# Mutations in an antibody Fv against an archaeal clan AA aspartic protease

A glutamine on one strand of the target, an archaeal clan AA aspartic protease, sits amid a cluster of light-chain residues in the starting antibody Fv. The heavy chain covers the neighboring isoleucine and a second strand. All structures and binding outcomes here are computed, not measured.

Target: MKGFFRLGSPIIELKIEGRKVEALLDTGFNGHILLPNSIIQELGLDQIGISDYVTASGDNSFTKVYAGKILFLEEEIEVPILSTDADFALAGMELFDSCKIMIERKKEIVEVVKSR

Starting design: VH: DVQLQESGPSLVKPSQTLSLTCSVTGDSITSSLNSWIRKFPGNRLEYMGFVLGYGWTLYNPSLKSRISITRDTSKNQYYLDLNSVTTEDTATYYCANGAGRYWGQGTLVTVSA VL: DIVLTQSPATLSVTPGNSVSLSCRASQSVENVLHWYQQKSHESPRLLIKYASELLSGIPSRFSGSGSGTDFTLSINSVETEDFGMYFCQQNNGQAITFGGGTKLEIK

In silico complex, binder last:
């Protein structure tokens, strides 16, 4: 999968329940997907629980966990999705658990492939 | 047409591990939420927990120290292990997926000396 | 844990009459409250999700209402096939929990 840069940040495109969603590739996010609440509502994703989670600010919080089917590296998988009030999505390290990520800032290269 | 079937022992001794299998046909467990629920004598239901296809789990906090829910995607099966059982674990155990849309028929497990 | 209290524990009704079953949560579950039916010797059957969304294939005589802490399952003109146990379930807490159930039985 190939991404791109926007305003200096690495972006990948995800397909979540058939909807194309641009997500910031965020190595500081230890979850799968953080998704704007508006998109969660648009897709009618099922809430599957509440989980505690450490935010980027370092504070513990309890947040709603949803389930969503994504098409990722040609495979349909059901993953946990956290909500945010922000208007942008994150793709985190749990999503890339079995992946090699290449980022080349000056050439604006973002690539994600399955790890051998 | 999604079908679920529980399998495993019907009798387990106290202090042993209760191990059950859910076999799923008609859909892949990698694209669903795969859960275990039990029904005690007296019609009380308890949600035990679930596993998503790639291994992410959520357990009932009351069971967290002794429950494990795992899966084998190549067999399209997922599993319940409940450690250190007592007679209070006697129940009918159900597997379910599709957010509660599809259920197995249930299997009675009795914990008795 | 969020405790769901269902009342009454048993409801006796003559077929053709309408009934309402109550589910009260110990703290807000917003609309994340689902209703199941379980007849004797059967697996649970999901009837209503998110308080009021009737599943496909469920008779229109079933309906759900409420939000926050107080929820109601209504059956308009009860039929003989409706007798059995009814459970509410919530997914808005750290544990997913069920109510204690209401038994709907023939009068």
């Amino acid at each position: 999968m190939k991404g791109f840069f926007r305003l200096g940040s690495p972006i990948i495109e995800l397909k979540i329940e058939g909807r194309k969603v641009e997500a910031l590739l965020d190595t500081g996010f230890n979850g799968h997907i953080l998704l704007p609440n508006s998109i969660i509502q648009e897709l009618g994703l099922d809430q599957i629980g509440i989980s505690d989670y450490v935010t980027a600010s370092g504070d513990n919080s309890f947040t709603k966990v949803y389930a969503g089917k994504i098409l990722f590296l040609e495979e349909e998988i059901e993953v946990p999705i956290l909500s945010t009030d922000a208007d942008f999505a994150l793709a985190g390290m749990e999503l890339f658990d079995s992946c090699k990520i290449m980022i080349e800032r000056k050439k604006e290269i973002v690539e994600v492939v399955k790890s051998r | 047409d999604v079908q679920l079937q529980e399998s495993g022992p019907s009798l387990v001794k106290p202090s042993q591990t209760l191990s059950l299998t859910c076999s799923v046909t008609g859909d892949s467990i990698t694209s669903s939420l795969n859960s275990w629920i039990r029904k005690f004598p007296g019609n009380r239901l308890e949600y035990m927990g679930f596993v998503l296809g790639y291994g992410w789990t959520l357990y009932n906090p009351s069971l967290k120290s002794r429950i494990s829910i795992t899966r084998d995607t190549s067999k399209n099966q997922y599993y319940l292990d409940l450690n250190s059982v007592t007679t209070e674990d006697t129940a009918t155990y159900y597997c379910a997926n599709g957010a509660g849309r599809y259920w197995g028929q249930g299997t009675l497990v009795t914990v008795s000396a | 844990d969020i405790v769901l209290t269902q009342s009454p524990a048993t409801l006796s009704v003559t077929p053709g009459n309408s009934v309402s079953l109550s589910c009260r949560a110990s703290q807000s579950v917003e609309n994340v409250l689902h209703w199941y039916q379980q007849k004797s010797h059967e697996s649970p059957r999901l009837l209503i999700k998110y308080a009021s969304e009737l599943l496909s294939g469920i008779p229109s005589r079933f309906s759900g209402s409420g939000s926050g802490t107080d929820f109601t399952l209504s059956i308009n003109s009860v039929e003989t096939e409706d007798f059995g146990m009814y459970f509410c379930q919530q997914n808005n807490g750290q544990a997913i929990t069920f109510g204690g159930g209401t038994k709907l039985e023939i009068k």

Binder residues are prefixed HC (heavy chain) or LC (light chain), and unprefixed residues belong to the target. Numbering is sequential along each chain. Each round mutates the current lead, initially the starting design.

## Round 1: LC Val32Asn

LC Val32, in CDR-L1, rests against the target's Gln47. The predicted binding outlook for LC Val32Asn is negative. Asparagine keeps the contact and adds a hydrogen bond to Gln47, which may not repay the cost of shielding a polar amide from water. Valine stays.

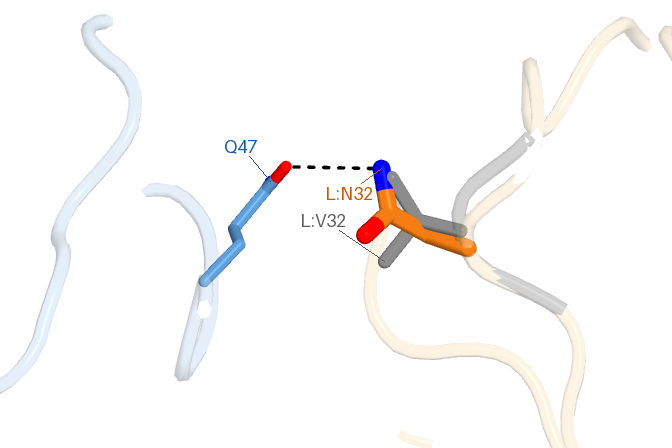
LC Val32Asn beside Gln47, with the old side chain gray, the new one orange and the target blue. Here and below, any dashes link polar atoms that lie close in one sampled model; the text goes by what most predictions agree on, which may be fewer bonds.

## Round 2: HC Ser31Gln

HC Ser31, in CDR-H1, only grazes Lys69, Glu76 and Glu78. Judged against the current lead, the HC Ser31Gln variant's predicted hold is neither firmer nor looser. Glutamine reaches Glu76 with a hydrogen bond, probably worth little where water can do the same job. Serine stays.

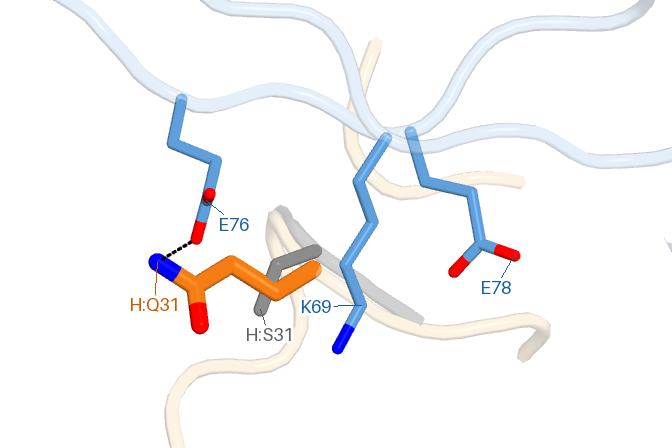
HC Ser31Gln with Lys69, Glu76 and Glu78.

## Round 3: LC Gly93Arg

LC Gly93, in CDR-L3, makes glancing contact with Ile50. Introduced into this binder, LC Gly93Arg is a major setback for predicted binding. No reliable complex emerges, so new contacts cannot be assigned. The loop may lack room for a side chain or need glycine's backbone freedom. The mutation is dropped.

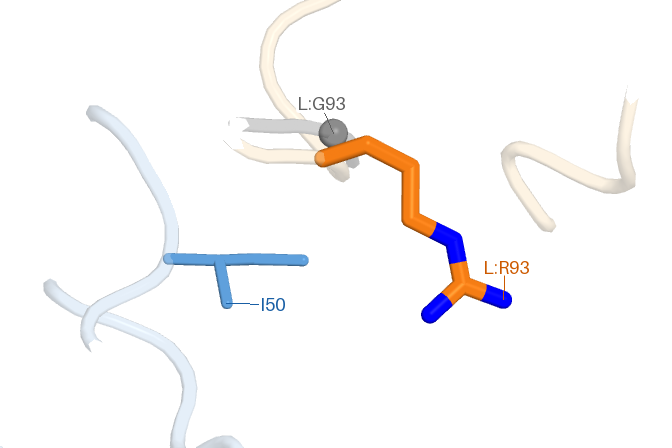
LC Gly93Arg with Ile50.

## Round 4: HC Leu52Trp/LC Asn91Glu

HC Leu52, in CDR-H2, lies against Glu78, Val79 and Pro80, while LC Asn91, in CDR-L3, hydrogen-bonds with Gln47. With HC Leu52Trp/LC Asn91Glu, predicted binding falls steeply. The binder cannot be placed with confidence. Tryptophan could crowd the strand, or glutamate could bury a charge, but the pair does not separate these possibilities. Neither is kept.

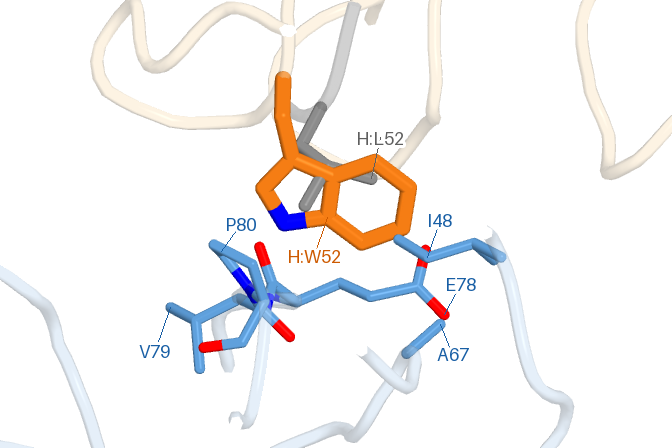
HC Leu52Trp with Ile48, Ala67, Glu78, Val79 and Pro80.

## Round 5: HC Ala99Asn

HC Ala99, in CDR-H3, hardly reaches Asp46. The predicted binding outlook for HC Ala99Asn is positive. Asparagine hydrogen-bonds to Asp46, its amide apparently supplying a donor that the carboxylate can use without displacing another contact. This variant becomes the current lead.

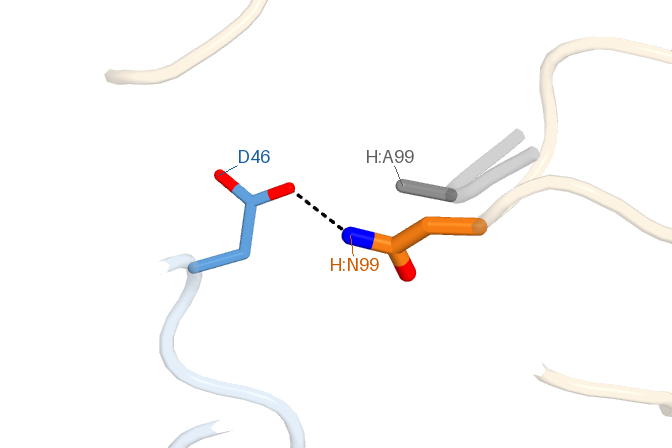
HC Ala99Asn with Asp46.

## Round 6: HC Thr30His

HC Thr30, in CDR-H1, forms a backbone-to-backbone hydrogen bond with Glu78. The HC Thr30His variant is predicted to hold the target about as firmly as the current lead. Histidine preserves that bond and leans on Ile77, but its polar ring may gain little from an aliphatic surface. Threonine stays.

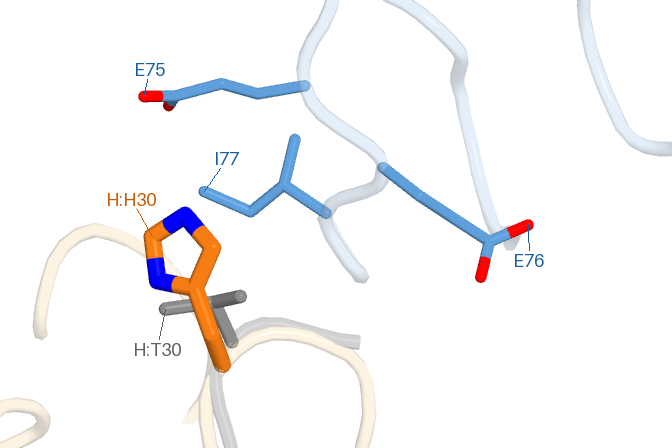
HC Thr30His with Glu75, Glu76 and Ile77.

## Round 7: LC Gly93Pro

LC Gly93 sits at the margin of Ile50. LC Gly93Pro is a severe setback for modelled binding, and no dependable pose is found. Proline restricts the backbone and removes its amide hydrogen. Since arginine fares similarly, the loop probably depends on glycine's small size or flexibility, and glycine is retained.

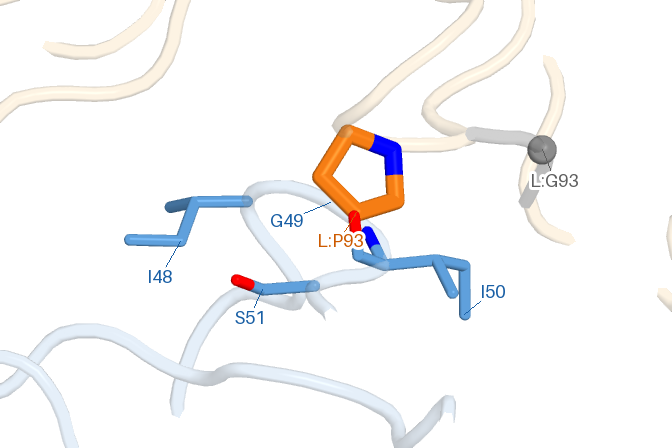
LC Gly93Pro laid onto the earlier design's pose, with Ile48, Gly49, Ile50 and Ser51.

## Round 8: LC Asn91Ser

In the current lead, LC Asn91 hydrogen-bonds to Gln47 through its own backbone. With LC Asn91Ser, predicted binding goes up. Serine makes the same backbone bond and nothing new, so the contacts do not explain the gain. The variant becomes the current lead.

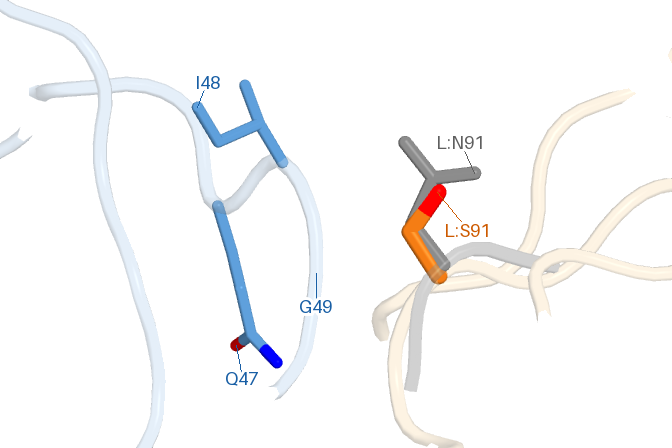
LC Asn91Ser with Gln47, Ile48 and Gly49.

## Round 9: HC Ser31Gly/Gly53Asn

HC Ser31 now rests against Glu76, and HC Gly53, in CDR-H2, pairs its backbone with that of Glu78. The predicted binding outlook for HC Ser31Gly/Gly53Asn is strongly negative.

HC Gly31 only brushes Lys69 and Glu78. HC Asn53 meets Ile77 and bonds to the Glu78 backbone through its side chain instead. Elsewhere, HC Tyr54 gains His32 and LC Gly93 gains a backbone bond with Ile50, but HC Trp56 loses Ser51. Lost packing or a reshaped CDR-H2 could be responsible. Both mutations are dropped.

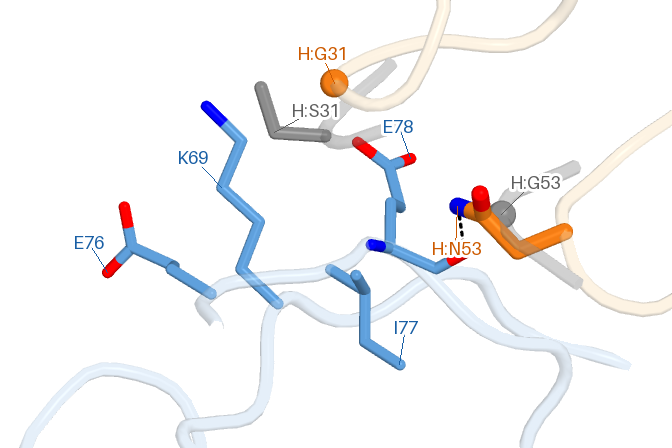
HC Ser31Gly/Gly53Asn with Lys69, Glu76, Ile77 and Glu78.

## Round 10: HC Thr30Leu/Tyr54Ser

HC Thr30 bonds to the Glu78 backbone, and HC Tyr54, in CDR-H2, lies against Ile77. Judged against the current lead, the HC Thr30Leu/Tyr54Ser variant's predicted hold is firmer.

HC Leu30 keeps the backbone bond and covers Glu75 and Ile77. HC Ser54 touches Val79 and engages the Glu78 backbone through both its hydroxyl and its main chain. HC Gly53 gives up its bond to Glu78, while HC Leu52 gains Ile48. Leucine seems to take over Ile77 as the smaller serine lets the loop settle against the strand, although neither mutation can be credited alone. The pair enters the current lead.

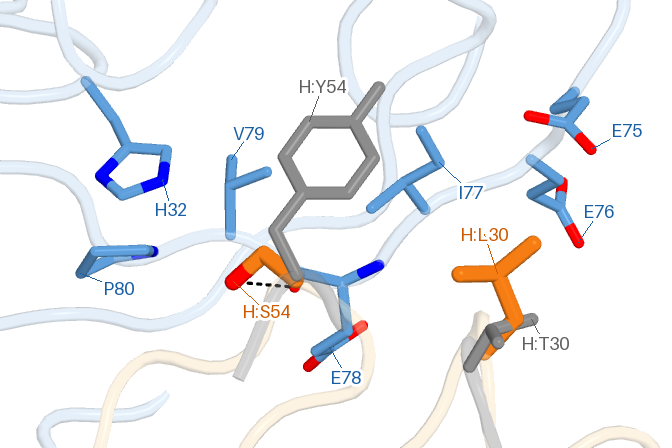
HC Thr30Leu/Tyr54Ser with His32 and Glu75 through Pro80.

## Round 11: LC Ser91His

LC Ser91 contacts Gln47 by a backbone hydrogen bond. LC Ser91His is a neutral change for predicted binding. Histidine keeps that bond, rests against Ile48 and hydrogen-bonds to its backbone. The cost of burying the ring may offset these additions. Serine stays.

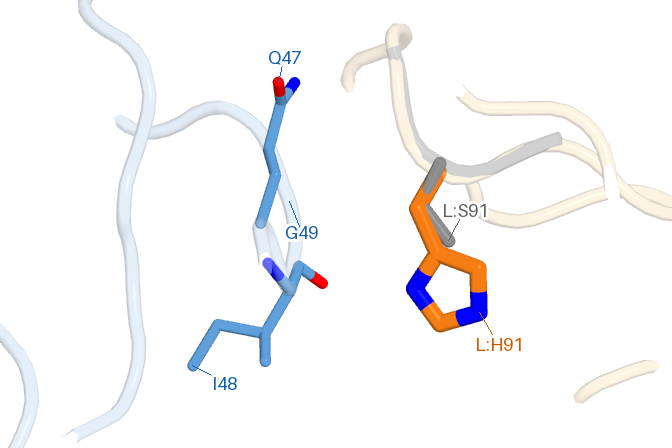
LC Ser91His with Gln47, Ile48 and Gly49.

## Round 12: HC Leu33Trp/Gly53Leu

HC Leu33, in CDR-H1, contacts Ile48, while HC Gly53 now just skims Ile77 and Glu78. With HC Leu33Trp/Gly53Leu, predicted binding drops sharply. Tryptophan spans Gln47 and Ile48, and the new leucine presses against Ile77 and Glu78. However, HC Leu30 loses Glu75, Ile77 and its backbone bond to Glu78, suggesting that the added bulk lifts CDR-H1 off the strand. Neither mutation is kept.

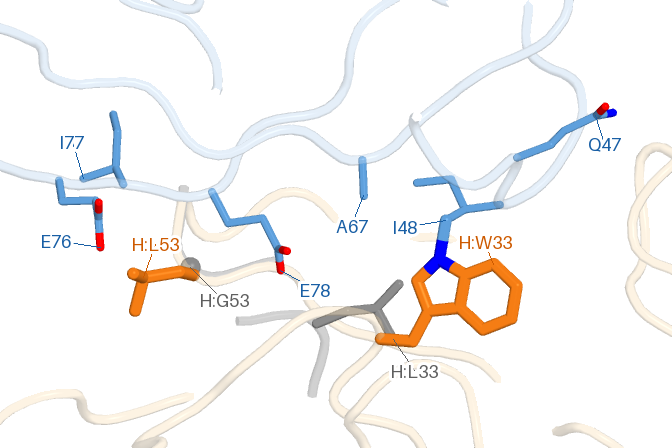
HC Leu33Trp/Gly53Leu with Gln47, Ile48, Ala67, Glu76, Ile77 and Glu78.

## Round 13: HC Gly53Ile/Ser54Tyr

HC Gly53 lightly touches Ile77 and Glu78, and HC Ser54 bonds to the Glu78 backbone and contacts Val79. The predicted binding outlook for HC Gly53Ile/Ser54Tyr is strongly negative.

Isoleucine meets His32, Ile77 and Val79, while tyrosine lies against Glu94, Leu95 and Asp97, without serine's bonds to Glu78. LC Gly93 gains a backbone bond with Ile50, but HC Leu30 loses Glu75, HC Ser31 loses Lys69 and HC Leu52 loses Ile48. The enlarged loop appears to shift the heavy chain. The pair is discarded.

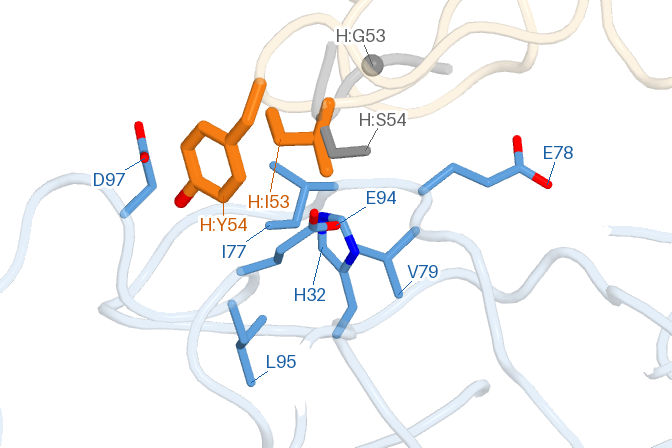
HC Gly53Ile/Ser54Tyr, with the old binder laid onto the new pose, beside His32, Ile77, Glu78, Val79, Glu94, Leu95 and Asp97.

## Round 14: HC Leu58Met/LC Gln94Leu

HC Leu58, in CDR-H2, grazes Ile48, Gly49 and Ile50, and LC Gln94, in CDR-L3, rests against Phe62. The HC Leu58Met/LC Gln94Leu variant's predicted hold is neither firmer nor looser. Methionine settles against Gly49, leucine contacts Ile50, Ser51 and Phe62, and LC Gly93 bonds to the Ile50 backbone. The added contacts may be too peripheral to matter, and the current lead stands.

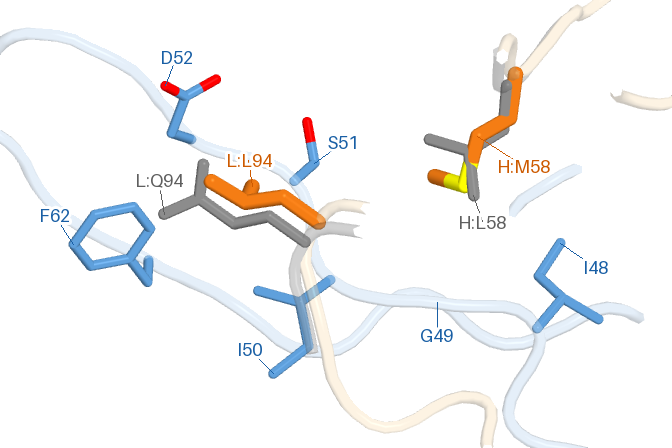
HC Leu58Met/LC Gln94Leu with Ile48 through Asp52 and Phe62.

## Round 15: LC Glu30Asp/Ile96Leu

LC Glu30, in CDR-L1, forms a salt bridge with Lys64, and LC Ile96, in CDR-L3, scarcely contacts Ile48. LC Glu30Asp/Ile96Leu is neutral for predicted binding. Aspartate maintains the bridge, leucine brushes Ile48 and Gly49, and the LC Gly93 bond to Ile50 reappears. Both mutations conserve side-chain chemistry, which probably accounts for the result. Neither is adopted.

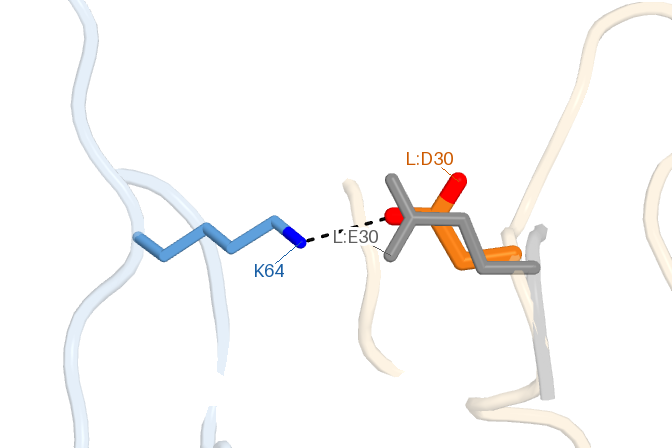
LC Glu30Asp with Lys64.

## Round 16: LC Ser91Asn

LC Ser91, whose backbone bonds to Gln47, reverts here to the starting residue. With LC Ser91Asn, predicted binding stays put, and the bond persists. Serine's advantage in round 8 may therefore depend on the earlier heavy chain or partly reflect variation between predictions. Serine is retained.

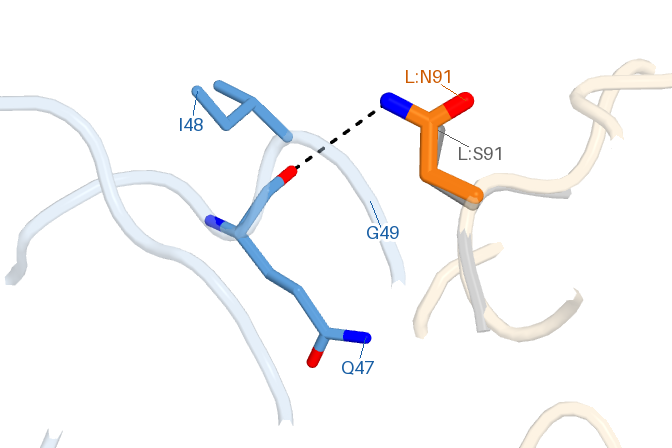
LC Ser91Asn with Gln47, Ile48 and Gly49.

## Round 17: LC Ser91Ala

This mutation removes the hydroxyl from LC Ser91, the backbone partner of Gln47. The predicted binding outlook for LC Ser91Ala is neutral. Alanine makes the same bond, consistent with a position that contributes mainly through its main chain. The current lead is unchanged.

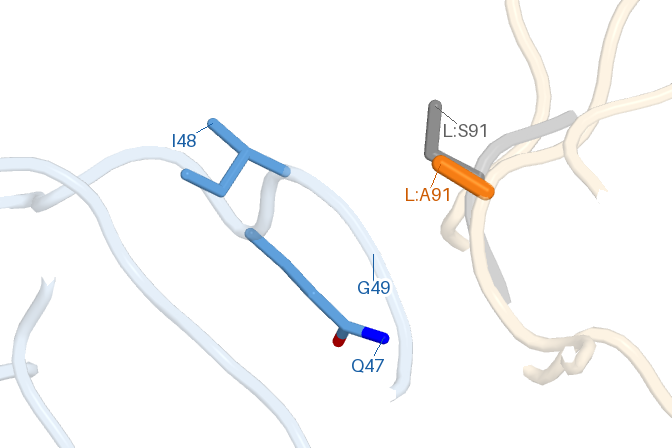
LC Ser91Ala with Gln47, Ile48 and Gly49.

## Round 18: HC Phe50Tyr

HC Phe50, in CDR-H2, lies against Ile48. The HC Phe50Tyr variant is predicted to hold the target about as firmly as the current lead. Tyrosine keeps the contact and hydrogen-bonds to the Ile48 backbone. LC Gly93 also bonds to Ile50, but HC Trp56 loses His32, so gains and losses may cancel. Phenylalanine stays.

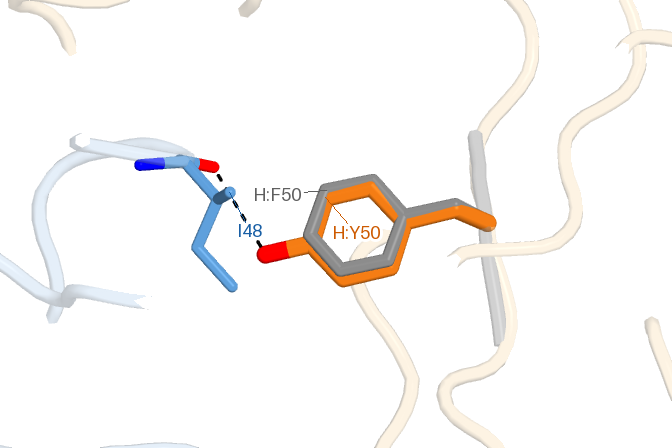
HC Phe50Tyr with Ile48.

## The final design

The best design is the round 10 variant, carrying HC Thr30Leu/Tyr54Ser/Ala99Asn and LC Asn91Ser. It is predicted to bind far better than the starting design, with a confidently modelled interface.

Final design: VH: DVQLQESGPSLVKPSQTLSLTCSVTGDSILSSLNSWIRKFPGNRLEYMGFVLGSGWTLYNPSLKSRISITRDTSKNQYYLDLNSVTTEDTATYYCANGNGRYWGQGTLVTVSA VL: DIVLTQSPATLSVTPGNSVSLSCRASQSVENVLHWYQQKSHESPRLLIKYASELLSGIPSRFSGSGSGTDFTLSINSVETEDFGMYFCQQSNGQAITFGGGTKLEIK

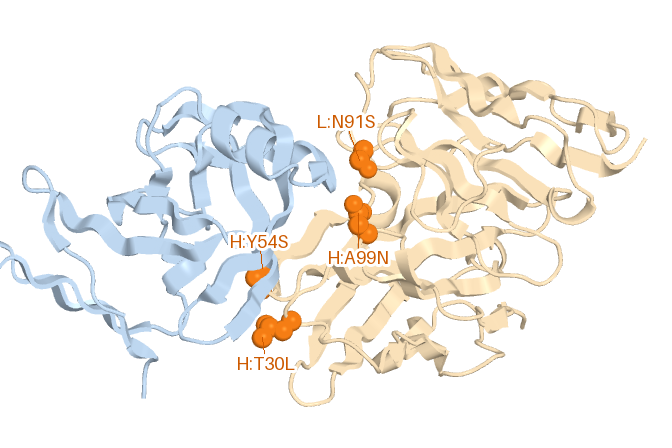
The whole final complex, with the target pale blue, the binder pale orange and side chains that differ from the start as orange spheres.

## What the predictions favor against this target

On the Glu75 to Pro80 strand, the predictions favor backbone hydrogen bonds to Glu78 flanked by nonpolar packing. HC Leu30 and the small, polar HC Ser54 together supply this pattern, with HC Leu52 and HC Trp56 covering Pro80.

On the Asp46 to Ile48 strand, they favor neutral hydrogen-bond donors for Asp46 (HC Asn99 and LC Tyr50) and hydrophobic side chains around Ile48 (HC Leu33, HC Phe50 and HC Leu52). Gln47 takes hydrogen bonds from LC Tyr50, LC Asn92 and the backbone of LC position 91, where serine, alanine, asparagine and histidine perform alike in the final background. Valine suits LC position 32 better than asparagine, and either acidic residue at LC position 30 reaches Lys64.

The predictions disfavor replacing LC Gly93. Every variant replacing HC Gly53 also fares far worse, as does each one introducing tryptophan near Ile48, although these always carry a second mutation. Extra contacts alone often leave predicted binding unchanged, and the main thing to avoid is bulk that disturbs the loops lying along the two strands.